# A nanobody against an MqsR family toxin

The surface this nanobody covered was mostly helical, mixing hydrophobic and acidic side chains, with strands and loops alongside. It belonged to a type II toxin-antitoxin system MqsR family toxin from Bacillales.

Target sequence: MMSEDHFVRDRIASFAEVEMLINTARDILHSENYYLEIQRNRRGEDPLDAFSTKNTLLALGFDVDDIAAEIRSLRLSDYVKTTVDLKRPDSPEFWVFEKTIQNRSVYIKFKIRHVKNKKIFCMSFHFPKWPITKKPYA

Starting nanobody: DVQLQESGGGLVQAGGSLRLSCAASGSVSDFLATGWWRQAPGKEREFVARINFLGYTDLADSVKGRFTISIDSAENTLALQMNRLKPEDTAVYYCFAYLSGLYWGQGTQVTVSS

In silico complex, binder last:
Amino acid sequence: MMSEDHFVRDRIASFAEVEMLINTARDILHSENYYLEIQRNRRGEDPLDAFSTKNTLLALGFDVDDIAAEIRSLRLSDYVKTTVDLKRPDSPEFWVFEKTIQNRSVYIKFKIRHVKNKKIFCMSFHFPKWPITKKPYA
Amino acid sequence: DVQLQESGGGLVQAGGSLRLSCAASGSVSDFLATGWWRQAPGKEREFVARINFLGYTDLADSVKGRFTISIDSAENTLALQMNRLKPEDTAVYYCFAYLSGLYWGQGTQVTVSS
């Protein structure tokens, strides 16, 4: 039986890599013409799933500006892991963080796309179904 | 894919100056950030200086007032001017570039003797 996780590789990035990622994301979100794309739903997702990005944002009362503010304030201690899609090894890696927002754990997964429009793509911004127990720089 | 090559390292007396250069295979004007980290024997790699795509610079507190980071667009290089060098500045200096991911040079040794 094949799982989707066979096509994904996780790693623990060095603290230098994580710091530079955080600083670069912050710089993009401070620029005048940044673009933040949010994947609110996944194909086939239960619309009532309390752990979806869409329903997490509704529960927090968050719009795109709130998400940008949370990414701007990420710290090294929030870092969880870095993920590459083995089917698309040329694409930028995803960076996974966890922070407490309104007294709840929130899983944040995003990447920086270097294109002419300095873009951040947030793939996940949701309450986790399972506790996040390892943060390498906490 | 970006390749980075440092040059200008060497042995210098305390109080002296040294200028590091970093040549890049791609245009330095396309980088989201570029700069320098250093690593002394037995220590973690530590931040030295960076310049971002907005033109803002940031330097570690330990080097403020002594080091200057710059880009030379004509030569397509990043430079680190290091003045009033101290023995504690002894390290391998790595240039970096952030484009679609992080790229490192191979490093250049700087040794400051008293």

All structures and binding changes here came from computational modelling of the interface, and none was measured. Residues are numbered sequentially along each chain, without an antibody numbering scheme.

At the start, the binder's CDR2 lay around target D27, while CDR3 covered target E17, M20, L21 and T24 and reached I112 and H114. CDR1 and framework tryptophans completed the interface. Each design added a substitution to the parent, meaning the best design so far, and was compared with it.

## F96W

The predicted affinity of the F96W variant came out far behind the parent's. In CDR3, F96 had rested against target M20. Tryptophan left the binder without a reliable placement, perhaps because its double ring was too bulky.

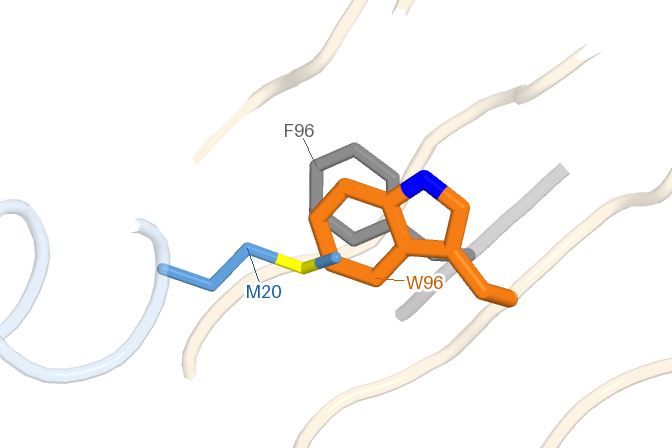
F96W beside target M20, with the old side chain gray, the new one orange and the target residue blue. Throughout, dashed lines are the polar contacts of just the one model drawn; only those that persist from model to model count as bonds in the text.

## N52L

N52L was predicted to impair binding severely. This CDR2 asparagine had lain against target D27 and hydrogen-bonded to it. Leucine is similar in size but cannot donate that bond, which may explain why no convincing complex emerged.

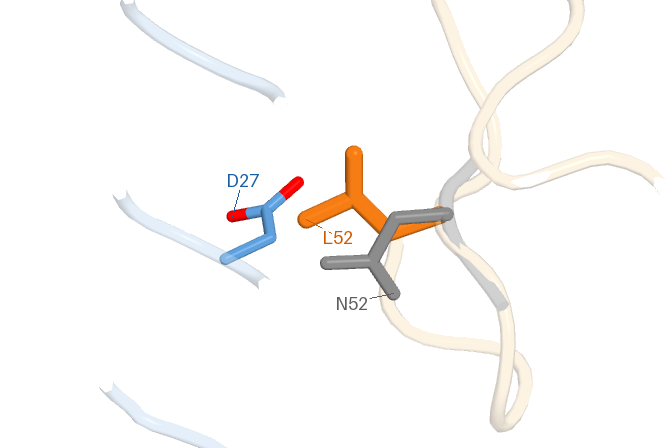
N52L laid onto the parent's pose, with target D27.

## L54Y

As modelled, L54Y made a poorer binder than the parent. In CDR2, L54 had only grazed target D27 and S31. The tyrosine variant could not be placed with confidence, and such faint contacts did not explain the loss.

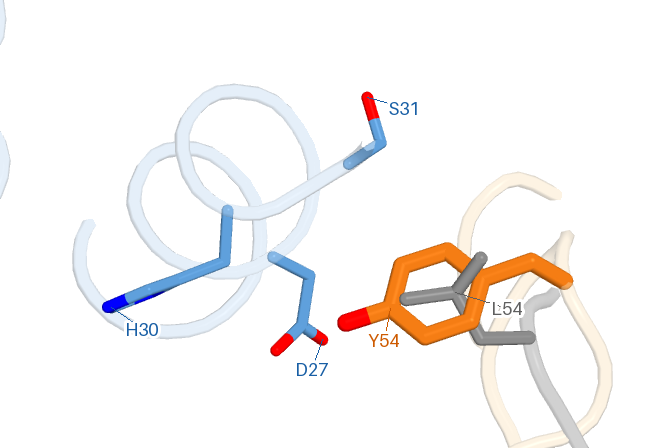
L54Y with target D27, H30 and S31.

## S100G

Set against the parent, S100G fell far behind in modelled affinity. The CDR3 serine had merely brushed target P92 and I112, yet with glycine the binding mode became uncertain. Extra backbone freedom may have loosened the loop.

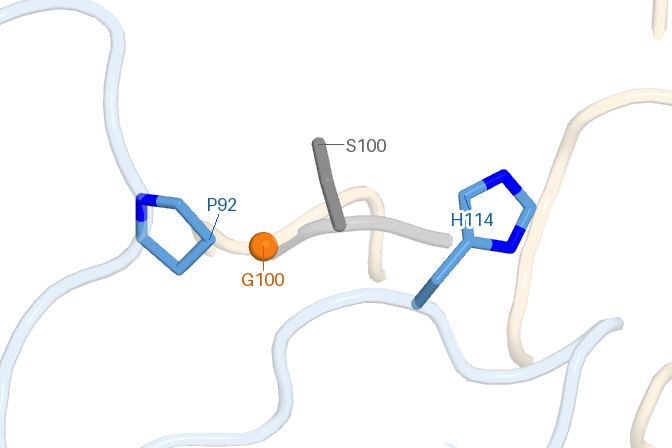
S100G with target P92 and H114.

## F53L

F53L was predicted to weaken binding greatly. The CDR2 phenylalanine had nestled among target D27, I28, S31 and K118. Leucine gave no dependable arrangement, suggesting that this patch needed the broad, flat ring.

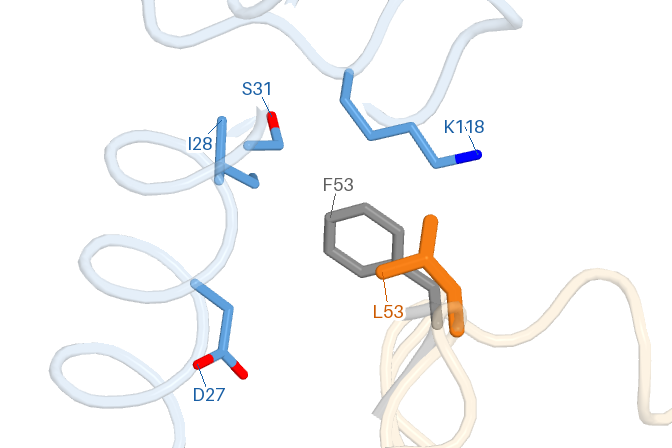
F53L laid onto the parent's pose, with target D27, I28, S31 and K118.

## L102Q

L102Q was expected to make a better binder than the parent. In CDR3, leucine had pressed against target E17 and M20. Glutamine kept both contacts and added a hydrogen bond to the E17 backbone, a plausible source of the gain. Elsewhere, binder R50 lost its salt bridge to target D27 and settled against N23. This design became the parent.

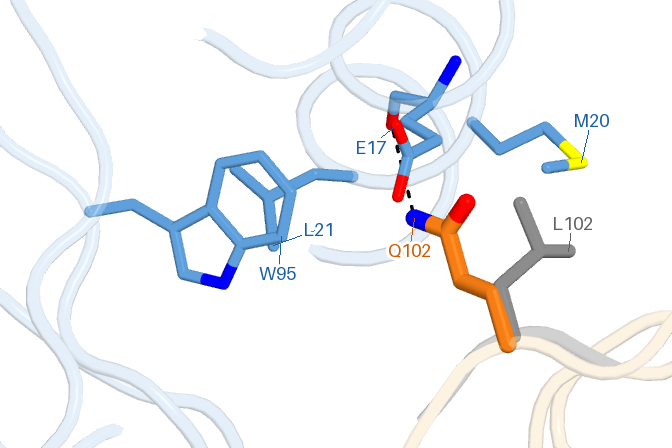
L102Q with target E17, M20, L21 and W95.

## Y98F

The computed affinity of the Y98F variant trailed the parent's by a wide margin. The CDR3 tyrosine had sat against target M20, L21, T24 and I112, and removing only its hydroxyl left no trustworthy pose. Those packing contacts did not reveal why the hydroxyl mattered.

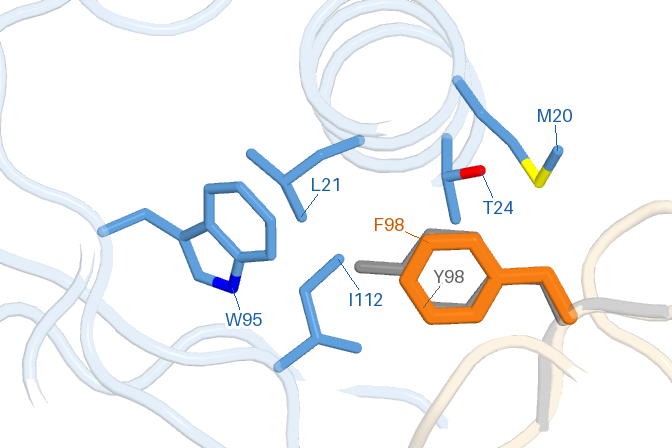
Y98F with target M20, L21, T24, W95 and I112.

## S100E

S100E was predicted to improve binding. Where the CDR3 serine had scarcely reached target P92 and I112, glutamate lay against P92, R113 and H114. It formed a salt bridge with R113 and a hydrogen bond to the H114 backbone, so both its length and its charge seemed useful. The new parent carried L102Q+S100E.

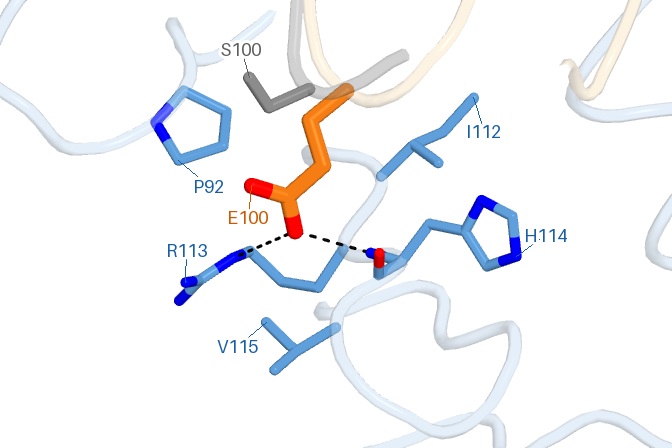
S100E with target P92, I112, R113, H114 and V115.

## F96W on the L102Q+S100E parent

In this background, F96W was modelled as a much poorer binder than the parent. Binder F96 had still touched target M20, and tryptophan again yielded no credible placement. The nearby CDR3 substitutions had apparently made no room for it.

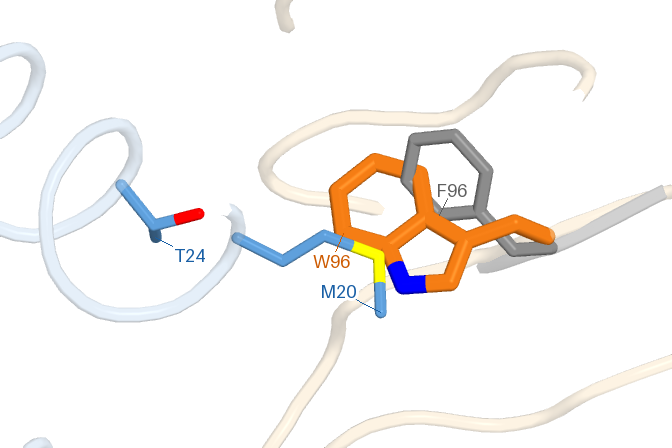
F96W laid onto the parent's pose, with target M20 and T24.

## L32F

In predicted affinity, L32F came out far behind the parent. The CDR1 leucine had contacted target T24, H114 and K118. With phenylalanine the binder shifted, and the ring met target P92, I112, H114 and V115. The larger side chain may not have fitted the original niche.

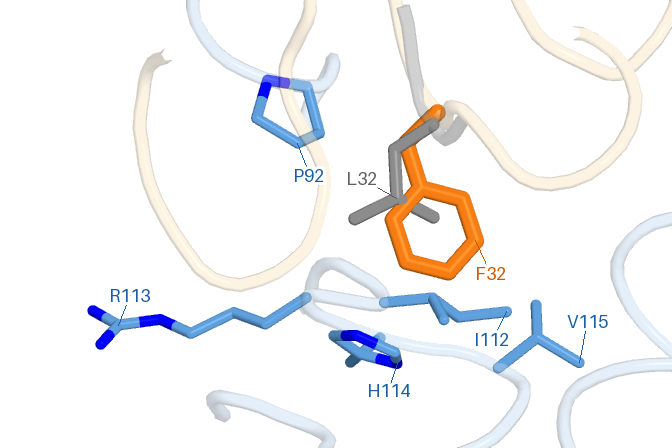
L32F with the parent laid onto the new pose, beside target P92, I112, R113, H114 and V115.

## E100L

E100L was expected to impair binding sharply. Leucine lost the CDR3 glutamate's salt bridge to target R113 and its hydrogen bond to the H114 backbone, and only skimmed P92 and H114. Binder Y98 also lost contact with target I112, as did binder W104 with target M20. The polar anchor may therefore have steadied packing elsewhere.

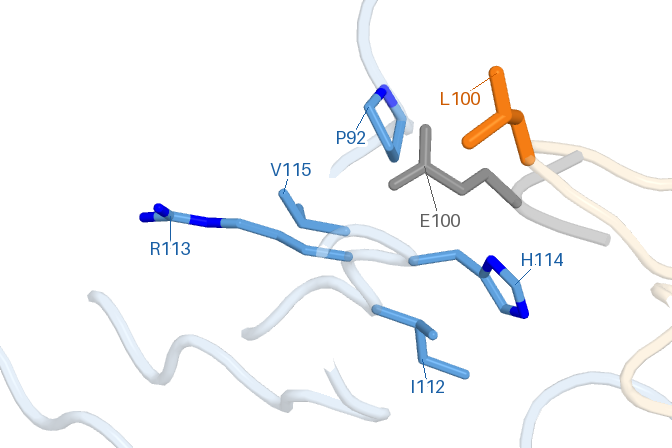
E100L with target P92, I112, R113, H114 and V115.

## L54A

L54A was predicted to produce a far weaker binder than the parent. By now the CDR2 leucine leaned on target S31, whereas alanine made no lasting contact. Binder E100 also lost its packing and salt bridge with target R113. Since tyrosine had fared poorly too, leucine's size and shape may have helped seat the binder.

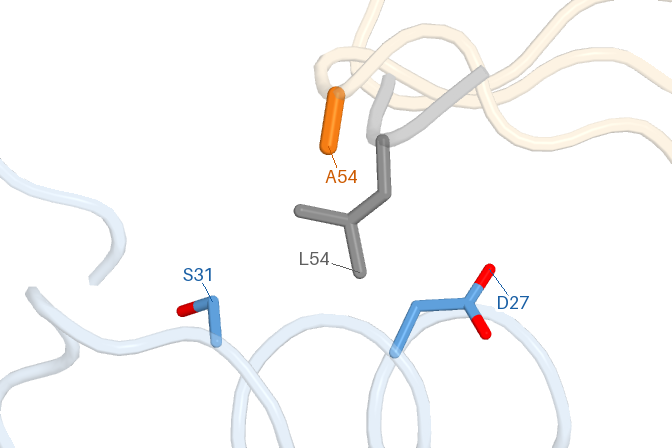
L54A with target D27 and S31.

## Y56R

The modelled affinity of the Y56R variant came out about even with the parent's. Neither side chain at this CDR2 position touched the target consistently, which probably explains the tolerance. Binder E44 gained a contact with target F15 without evident benefit, and the substitution was not kept.

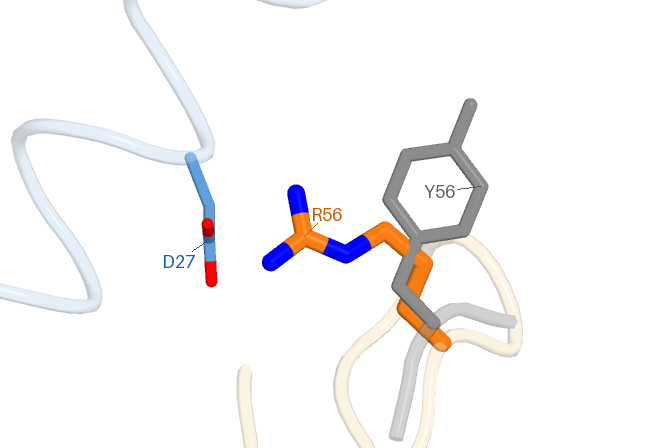
Y56R with target D27.

## R50Y

R50Y was expected to damage binding badly. In the parent, this CDR2 arginine lay against target N23, and with tyrosine the binder's position was unresolved. A rigid, neutral ring may have been a poor replacement for a flexible positive side chain near target D27.

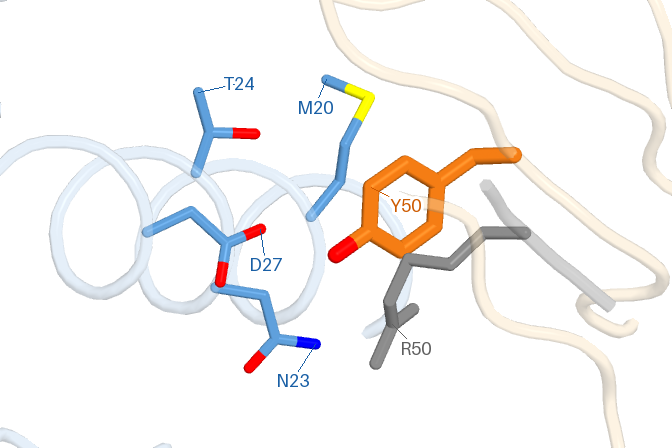
R50Y with target M20, N23, T24 and D27.

## R50T

As modelled, R50T gave a much poorer binder than the parent. Arginine had reached target N23, while the short threonine gave no well-defined complex. With both a large and a small neutral replacement disfavored, arginine's reach or charge seemed important, even though this parent lacked the salt bridge to target D27.

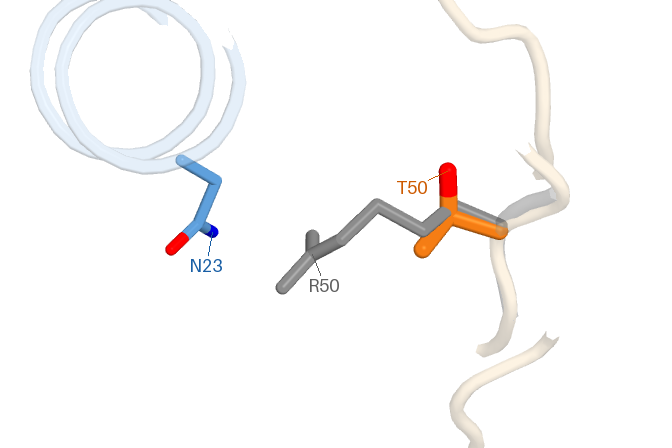
R50T laid onto the parent's pose, with target N23.

## F96Y

The predicted affinity of the F96Y variant came out ahead of the parent's. Tyrosine rested on target M20 as the CDR3 phenylalanine had, so the contacts did not explain the gain. Unlike tryptophan, it preserved the single-ring shape that seemed to fit here. The substitution was kept.

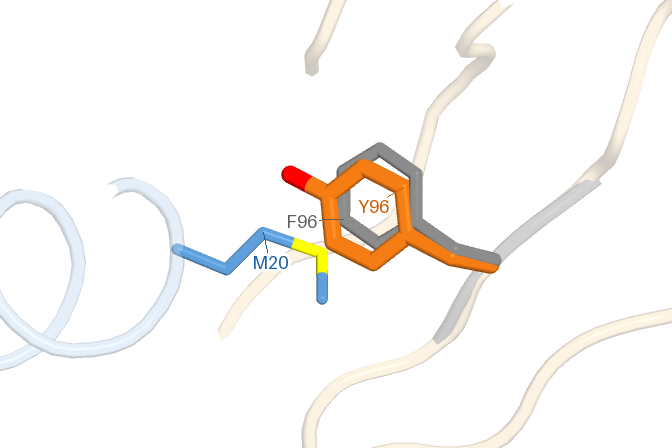
F96Y with target M20.

## What the target wants from a binder

The best design overall was F96Y+S100E+L102Q, with a confidently modelled interface and far better predicted binding than the start.

Final nanobody: DVQLQESGGGLVQAGGSLRLSCAASGSVSDFLATGWWRQAPGKEREFVARINFLGYTDLADSVKGRFTISIDSAENTLALQMNRLKPEDTAVYYCYAYLEGQYWGQGTQVTVSS

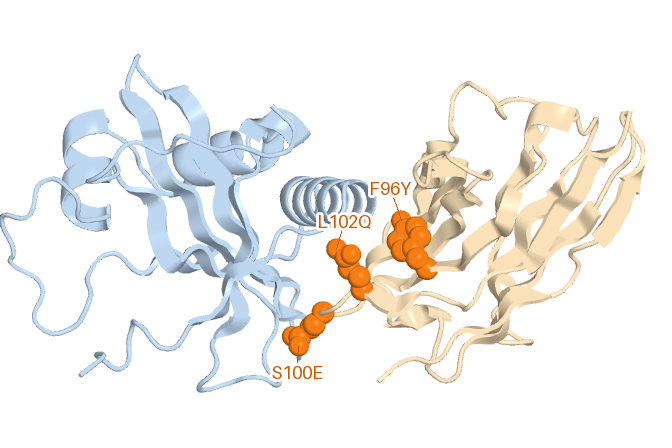
The whole final complex, with the target pale blue, the binder pale orange and the F96Y+S100E+L102Q side chains as orange spheres.

The predictions favored aromatic packing around target M20, supplied by binder Y96 and Y98 together with framework W37 and W104, neither of which was varied. Tyrosine was preferred to phenylalanine at both CDR3 positions. Around this core they favored polar side chains long enough to reach the target's backbone: glutamine at binder position 102 for target E17, and glutamate at binder position 100 for target H114 and the charge of R113.

Near target D27, the predictions favored leaving CDR2 as it began. Binder N52 supplied a hydrogen bond, F53 a broad ring and L54 a medium-sized aliphatic contact, while R50 had regained its salt bridge in the final complex. Binder position 56 tolerated arginine but gained nothing from it.

The predictions argued against extra bulk, as with phenylalanine at binder position 32, tyrosine at 54 or tryptophan at 96. They also disfavored trimming 53 or 54, replacing the arginine at 50, and putting leucine at 52 or glycine or leucine at 100. Even a substitution as conservative as Y98F carried a large predicted cost.